Researcher: The target is UPF0235 protein AMS20_00905 from Gemmatimonadales: MQFHVQPRASRTEVVGWHGDAIKVRLAAPPVDGTANAALLTFLADTLDVPRTSVHLVSGSTSRRKRIAITGRSVEEAYRALGLA

The starting antibody Fv, numbered sequentially along each chain, is: VH: EVQLQQSGPELVQPGASVKISCKTSGYDVTDFIFHWVKQSHGKSLEWIGGIEGYIGIASYKQSFKDKATLTVDKSSSTAYMELNSLTSEDSAVYYCATRGLRYWGQGTLVTVSA VL: DILLTQSPAILSVSPGERVSFSCRASQSVRSARHWFQQRINGSPRLLIEYTKNLASGIPSRFSGSGSGTDFTLTINSVESEDIADYYCQQYPWNRATFGSGTKLEIK

The predicted pose of the binder on its target:
Amino acid sequence: MQFHVQPRASRTEVVGWHGDAIKVRLAAPPVDGTANAALLTFLADTLDVPRTSVHLVSGSTSRRKRIAITGRSVEEAYRALGLA
Amino acid sequence: EVQLQQSGPELVQPGASVKISCKTSGYDVTDFIFHWVKQSHGKSLEWIGGIEGYIGIASYKQSFKDKATLTVDKSSSTAYMELNSLTSEDSAVYYCATRGLRYWGQGTLVTVSA
Amino acid sequence: DILLTQSPAILSVSPGERVSFSCRASQSVRSARHWFQQRINGSPRLLIEYTKNLASGIPSRFSGSGSGTDFTLTINSVESEDIADYYCQQYPWNRATFGSGTKLEIK
């Protein structure tokens, strides 16, 4: 799944779409690895999957990130994120 | 199956600190976020904060930022909340919860004596 | 911040009646909406996740609906074991917000 990330937010939340990517505000500083880890933890918690079921495929230094999620269908993930 | 076991009730004096534990069974404490919730007698639930155990990132409601400190201990599979500078307004039941608030501990009563 | 207002504070109904709990958000939200039951001296218990999905082990008389700012929990036929406080909750992990709660009483 593709995400567009805004760090340094007051809270972590899904805010809708940015093109074909899911737009997420992160309550995390844009420090190496910290923002990415916060995003993966947020997704694991929201989707009710182990943290190890969520990992960054690409975009470690980019606002546009591709994340692999196991244990949920795309439809289940969209529903949990409020996008379906 | 999976349970969250909280430490027992606390009777403490004003100005003291208390540390409440939340031990997990059947989980690696690093897999999920652990949330803490306050409920004063007869009142609604109030979110305090949450901590993920993978790298230890905590987030707090602004009103609890100087009151509560959240930690996790991987070796004991236990999440902790420390409350400092206690006053009578801190008297409440405190819950831990995990997996997006799907699983809850039994609650820990904290009573701050006058 | 998003405020969750539940009304009324107390619902008093007879066994077998249909009852609905209202939860209004201060702004439209895309995040999950959950509903919790708390019986006297008990911990909160998840009833409905993601606005409309029945949680594991929850009787089918419970249902949820809503979108935008208005969300509803419904019990189709109230039973005596349903006496409890009910809370709506908006969930992202770093800013969980609970509603003010609605107490269900059985006449």

Modeller: All structures and binding outcomes here are computational estimates, and none has been measured.

Researcher: Would one anticipate VH Phe32Glu to bind less well than the starting design, our parent?

Modeller: Yes, far weaker binding is anticipated. VH Phe32, in CDR-H1, rests against target Val49 and Pro50. The variant has no reliable pose, so I can only infer that a carboxylate suits neither this nonpolar patch nor the nearby target Asp48.

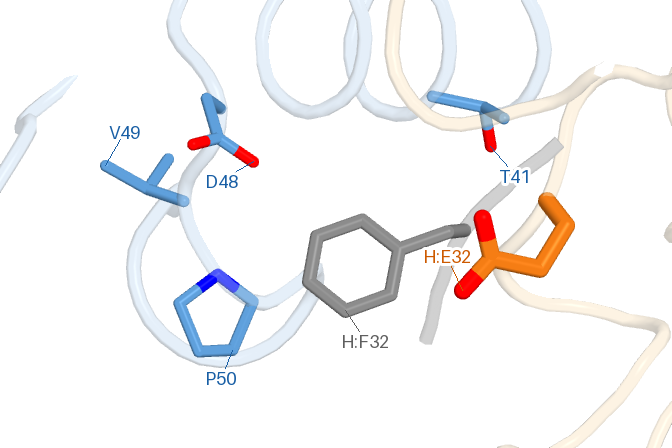
VH Phe32Glu, with the old side chain gray, the new one orange, and target Thr41, Asp48, Val49 and Pro50 blue. In every panel, a dashed line is a polar contact in that particular model; only those that persist from model to model count as bonds in the text.

Researcher: Is it fair to say that VH Arg99Lys with VL Asn53Trp/Trp93Ile outperforms the parent?

Modeller: No, predicted performance is on par, so the parent stays. In CDR-H3, VH Lys99 preserves the salt bridge to target Asp48 and adds hydrogen bonds to the target backbone. VL Trp53 lies against target Arg79 and Ala84. However, VL Ile93 gives up the tryptophan's packing on target Phe42 and Asp45, and VH Arg102 loses its salt bridge. Gains and losses may cancel.

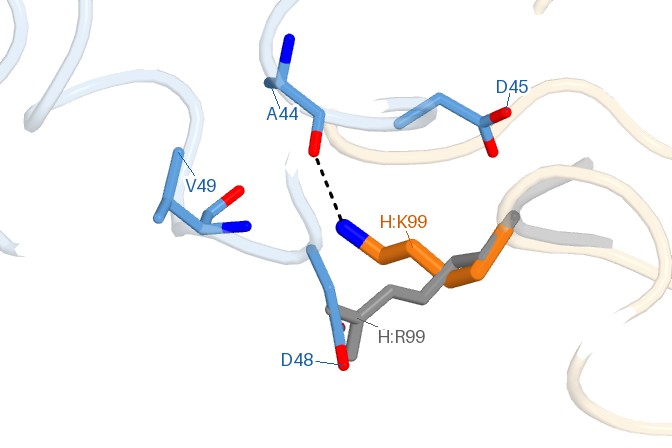
VH Arg99Lys near target Ala44, Asp45, Asp48 and Val49, with the old binder laid onto the new pose.

Researcher: If we make VH Arg99Ser, do we lose affinity?

Modeller: Yes, predicted affinity falls sharply, and no dependable pose emerges. Serine is short and neutral, so the likely cause is the loss of the arginine's salt bridge to target Asp48.

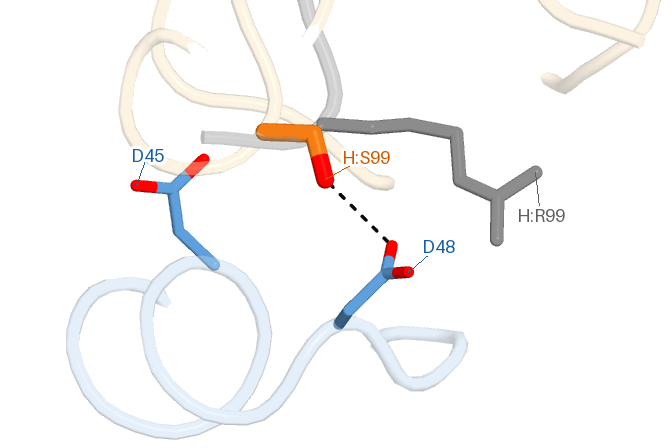
VH Arg99Ser beside target Asp45 and Asp48.

Researcher: What is your verdict on VH Arg99Glu: a help, a hindrance, or neither?

Modeller: A large hindrance, by prediction. The variant cannot be placed with confidence, but replacing the partner of target Asp48 with another acid presumably turns attraction into repulsion.

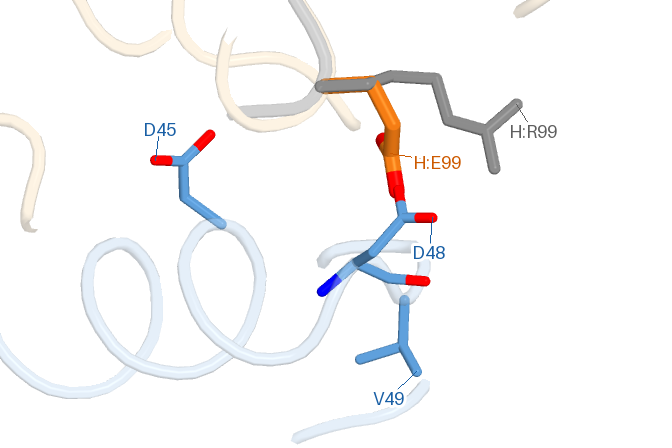
VH Arg99Glu laid onto the parent's pose, near target Asp45, Asp48 and Val49.

Researcher: Is VH Arg99Asn/Gly100Arg predicted to be the better binder?

Modeller: No, it is predicted comparable and is not kept. VH Asn99 only grazes target Asp48. Where VH Gly100 bonded to target Asp45 through its backbone, the new arginine hydrogen-bonds to that residue's backbone and lies against both aspartates. The relocated positive charge may make up for the one removed.

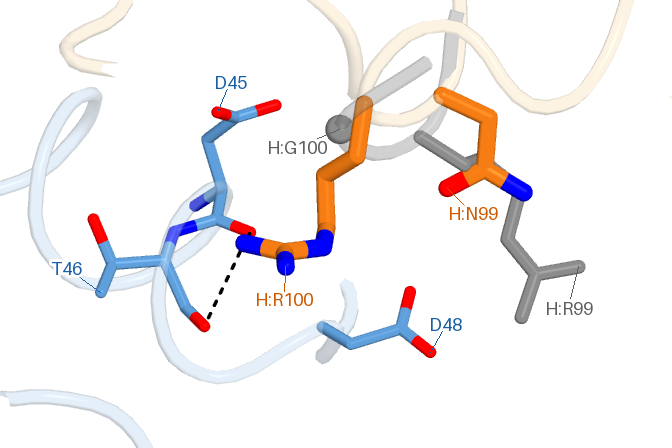
VH Arg99Asn/Gly100Arg with target Asp45, Thr46 and Asp48.

Researcher: Is VH Phe32Tyr/Ile33Val with VL Trp93Gln harmful or helpful?

Modeller: Neither, the predictions suggest. VH Tyr32 only brushes target Val49 and Pro50, and the smaller VH Val33 keeps target Asp45 but loses Thr41. In CDR-L3, VL Gln93 offers faint contact in place of the tryptophan's packing, a further hint that this large ring is dispensable.

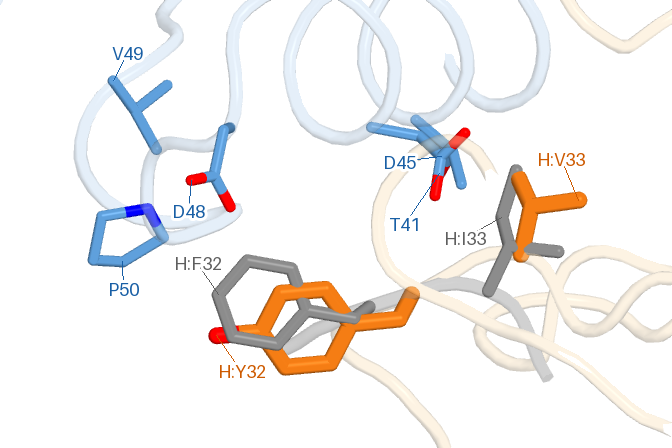
VH Phe32Tyr/Ile33Val with target Thr41, Asp45, Asp48, Val49 and Pro50.

Researcher: Would you expect VH Asp31Asn/Ile33Val to bind less well than the parent?

Modeller: No, comparable binding is expected. VH Asn31 loses the aspartate's backbone-to-backbone hydrogen bond with target Arg51. VH Val33 here covers both target Thr41 and Asp45, as isoleucine does, and VH His35 gains a hydrogen bond to that aspartate. Either branched side chain seems adequate against this helix.

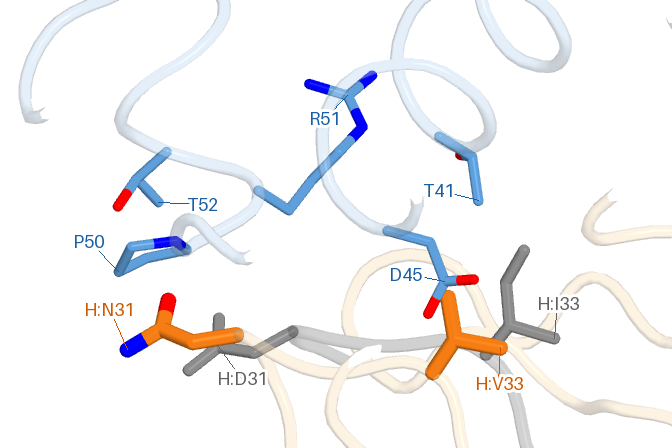
VH Asp31Asn/Ile33Val with target Thr41, Asp45, Pro50, Arg51 and Thr52.

Researcher: Does VL Tyr50Phe/Asn53Asp/Tyr91Arg outperform the parent?

Modeller: No, its modelled performance is level. In CDR-L2, VL Asp53 turns a glancing contact with target Arg79 into a salt bridge. VL Phe50 packs against target Arg79 and Ala80 but, lacking the hydroxyl, loses the bond to the target's Thr46 backbone. VL Arg91 drops the tyrosine's hold on target Asp45. The new charge pair may just offset these losses.

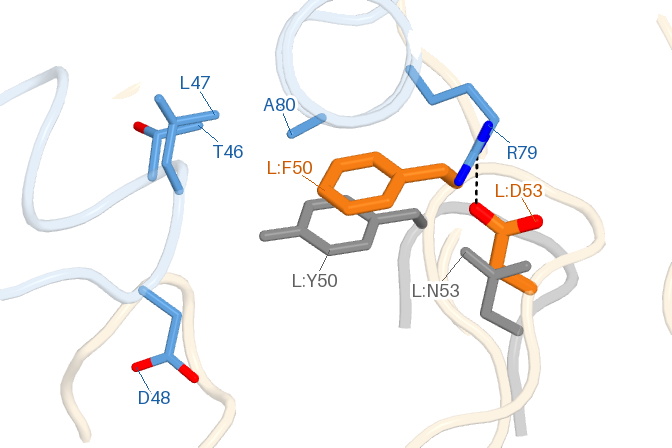
VL Tyr50Phe/Asn53Asp with target Thr46, Leu47, Asp48, Arg79 and Ala80.

Researcher: If we make VH Glu52Ser/Tyr54Gln with VL Asn94Ser, do we lose affinity?

Modeller: Yes, computed affinity falls. In the parent, VH Glu52 and Tyr54 of CDR-H2 lean on target Thr41 and Arg51 respectively, while VL Asn94 hydrogen-bonds to target Thr12. Smaller side chains may give up these contacts, but with three mutations and no trustworthy pose, I cannot blame any one.

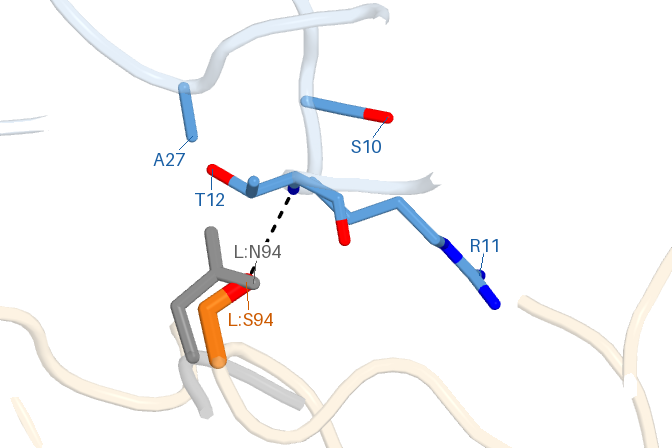
VL Asn94Ser near target Ser10, Arg11, Thr12 and Ala27.

Researcher: Could you give me your verdict on VH Phe32Ile?

Modeller: Neither help nor hindrance, as modelled. The pose shifts, and VH Ile32 leaves target Val49 and Pro50 to skim Thr41. VH His35 and Arg99 gain hydrogen bonds as VL Tyr50 and Tyr91 lose theirs. Since the ring can go, glutamate's poor showing here probably reflects its charge.

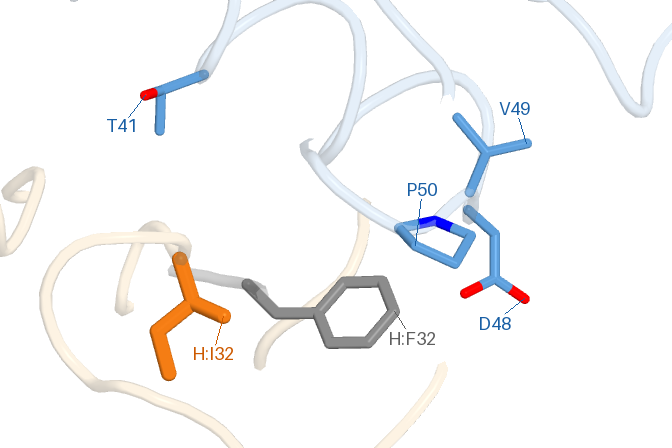
VH Phe32Ile with target Thr41, Asp48, Val49 and Pro50.

Researcher: Is VL Tyr91Lys/Arg95Asp predicted to bind better?

Modeller: No, it is predicted about the same. VL Asp95 replaces an arginine lying against target Arg11, turning like charges into a salt bridge. But VL Lys91 loses the tyrosine's contacts with target Asp45, and VH Arg102 loses its bridge to target Asp48, perhaps cancelling the benefit.

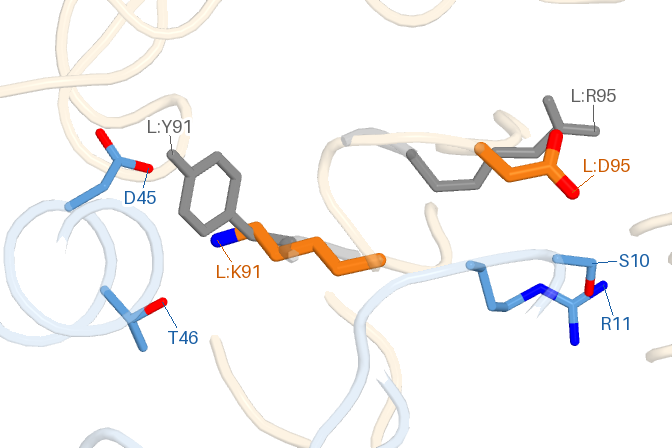
VL Tyr91Lys/Arg95Asp with target Ser10, Arg11, Asp45 and Thr46.

Researcher: Is VH Thr30Val harmful or helpful?

Modeller: Neither, according to the predictions, so the starting design remains the parent. Both side chains hardly reach target Arg51, and swapping a hydroxyl for a methyl at this edge of the interface seems to matter little.

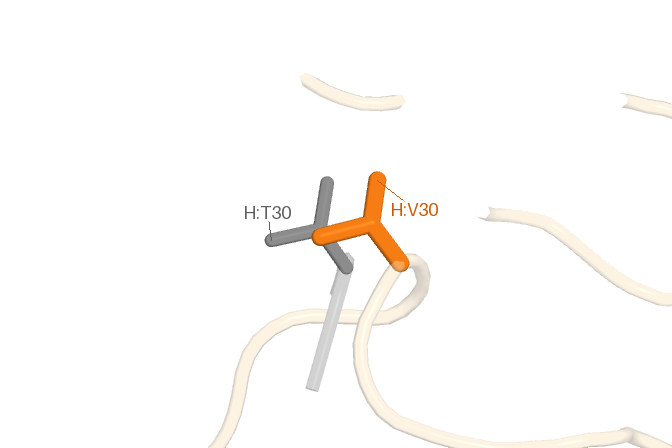
VH Thr30Val, with no target residue close enough to be drawn.

Researcher: Would one anticipate VL Ala32His/Trp93Asn/Asn94Ser to bind less well than the parent?

Modeller: No, one would anticipate better binding, and this becomes the parent. In CDR-L1, VL Ala32 scarcely meets target Ala80, whereas the longer histidine hydrogen-bonds to the backbone of target Arg79. VL Asn93 makes no lasting contact, and VL Ser94 loses the hydrogen bonds to target Thr12. Polar contacts disappear elsewhere too, so the contacts do not readily explain the gain, and no single mutation can take the credit.

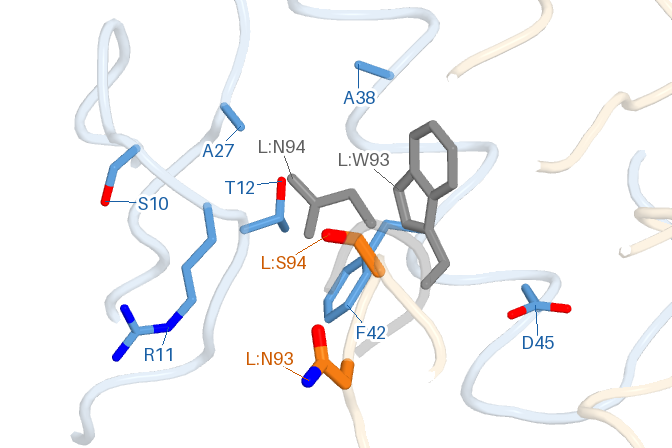
VL Trp93Asn/Asn94Ser with target residues including Arg11, Thr12, Phe42 and Asp45.

Researcher: Is it fair to say that VH Phe32Tyr/Ile57Phe outperforms this new parent?

Modeller: Yes, it is predicted to, and both mutations carry forward. VH Ile57 has no stable contact, but phenylalanine spreads over target Thr34, Ala37, Ala38 and Thr41. Those small side chains plausibly leave a helix face open to a broad ring. VH Tyr32 packs against target Val49 and Pro50, where this parent's phenylalanine reaches only the valine. Either mutation, or both, could be responsible.

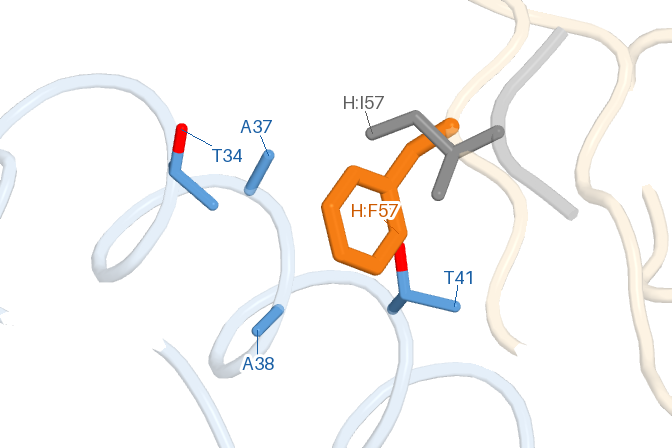
VH Ile57Phe with target Thr34, Ala37, Ala38 and Thr41.

Researcher: If we make VH Glu52Asp, do we lose affinity?

Modeller: No, we gain predicted affinity, and this design becomes the parent. Glutamate merely rests against target Thr41, while aspartate also hydrogen-bonds to it. One methylene less apparently puts the same charge in a better place to meet the hydroxyl. The pose shifts as well, bringing VH Asp31 against target Arg51 and moving VH Tyr32 from target Pro50 to Ala44.

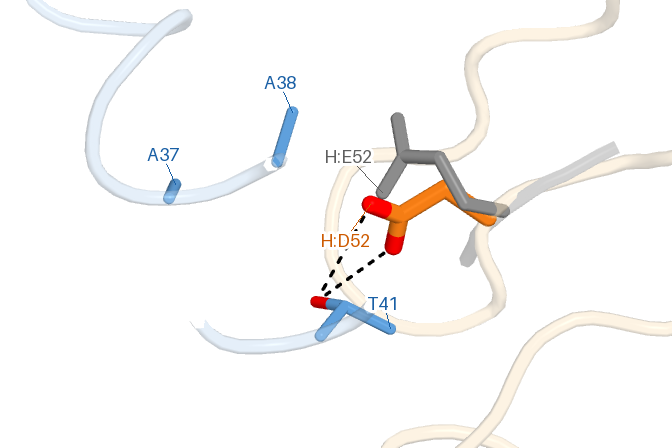
VH Glu52Asp near target Ala37, Ala38 and Thr41, with the old binder laid onto the new pose.

Researcher: Is VH Gly100Arg on its own a help, a hindrance, or neither?

Modeller: A predicted hindrance, so glycine stays. Its backbone hydrogen bond to target Asp45 gives way to arginine packing against target Thr46, and VH Tyr32 loses its packing on target Ala44, Asp45 and Val49. This mutation is tolerated alongside VH Arg99Asn in the starting design, so the trouble may be two adjacent arginines, or a poorer fit in the present parent.

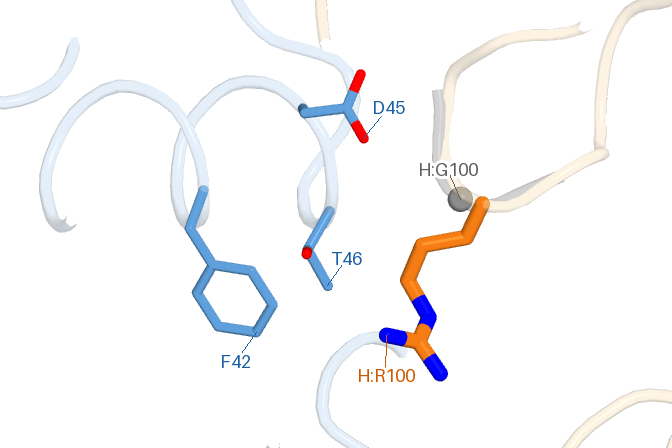
VH Gly100Arg with target Phe42, Asp45 and Thr46.

Researcher: Is VH Gly100Arg with VL Ser31Ile predicted to bind better than the parent?

Modeller: No, it is predicted far worse. VH Arg100 lies against target Asp45 without the glycine's hydrogen bond, and VL Ile31 just grazes target Ala80, where serine has no regular contact. The pose moves, taking VH Tyr32 off target Ala44 and costing VH Asp31 its packing on target Arg51. Other contacts return, so the size of the drop is not fully explained.

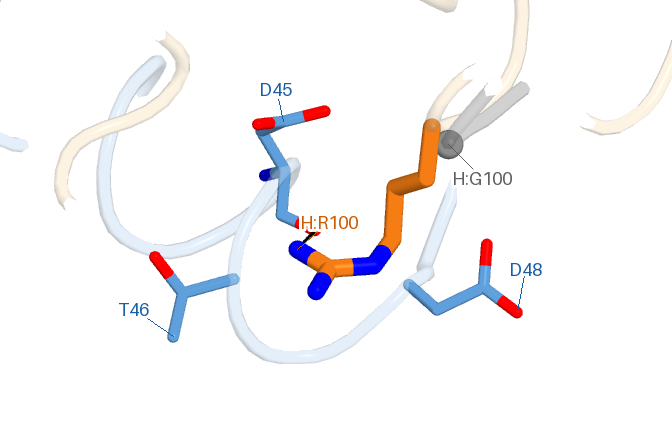
VH Gly100Arg near target Asp45, Thr46 and Asp48, with the old binder laid onto the new pose.

Researcher: Is VH Asp28Thr/Gly100Arg with VL Ser31Ile harmful or helpful?

Modeller: Very harmful, the predictions say. VH position 28 has no steady contact before or after. VH Arg100 hydrogen-bonds to the target's Asp45 backbone and reaches Asp48, and VL Ile31 settles on target Ala80. Yet the pose shifts, and VH Asp31 and Tyr32 again lose packing. Disturbing CDR-H1 may cost more than the new contacts supply.

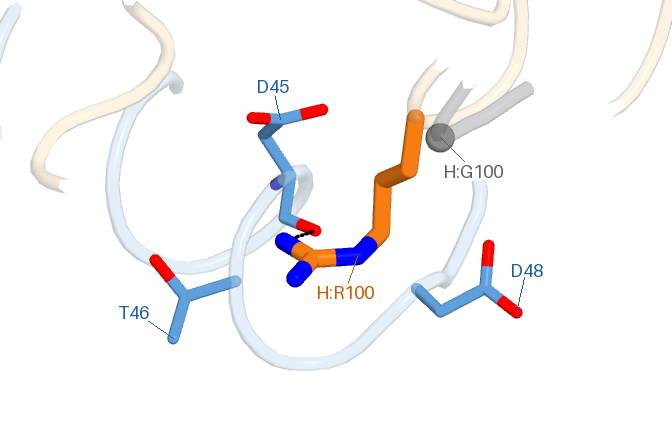
VH Gly100Arg beside target Asp45, Thr46 and Asp48, with the parent overlaid on the variant's pose.

Researcher: Which design is best overall?

Modeller: The one carrying VH Phe32Tyr/Glu52Asp/Ile57Phe and VL Ala32His/Trp93Asn/Asn94Ser. It is predicted to bind far better than the start, with a confidently modelled interface. Its sequence is: VH: EVQLQQSGPELVQPGASVKISCKTSGYDVTDYIFHWVKQSHGKSLEWIGGIDGYIGFASYKQSFKDKATLTVDKSSSTAYMELNSLTSEDSAVYYCATRGLRYWGQGTLVTVSA VL: DILLTQSPAILSVSPGERVSFSCRASQSVRSHRHWFQQRINGSPRLLIEYTKNLASGIPSRFSGSGSGTDFTLTINSVESEDIADYYCQQYPNSRATFGSGTKLEIK

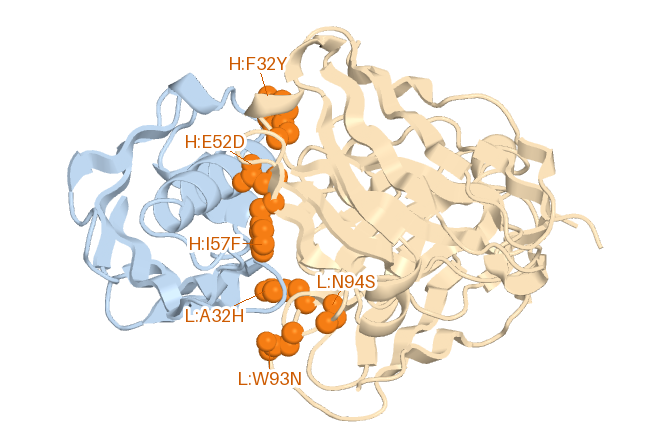
The whole final complex, with the target pale blue, the binder pale orange and the side chains that differ from the start as orange spheres.

Researcher: What does this target want from a binder?

Modeller: The predictions favor a grip led by VH on the target helix bearing Thr41 and Asp45 and the stretch from Asp48 to Arg51. They favor a positive charge in CDR-H3 facing target Asp48. VH Arg99 supplies it, and lysine is tolerated in combination. VH Ile33, Arg99 and Gly100 all hydrogen-bond to target Asp45 through their backbones, so loop shape probably matters alongside charge.

They also favor a sizeable uncharged residue at VH 32, where tyrosine packs against target Ala44, Asp45 and Val49, while VH Asp31 holds target Pro50 and Arg51. In CDR-H2, the short acid at VH 52 is the only gain isolated by a single mutation. Aromatic and nonpolar side chains at VH 54, 55 and 57 provide packing, although VH Phe57 ends up on target Ala27, Ala28 and Pro29, so its partners depend on the pose. VL contributes lightly, with Tyr50 on target Ala80 and Pro92 on target Val14, and does not need its tryptophan at 93.

The predictions argue against glutamate at VH 32 or 99, against removing the charge at VH 99 with no replacement nearby, and against putting arginine at VH 100 while VH Arg99 remains.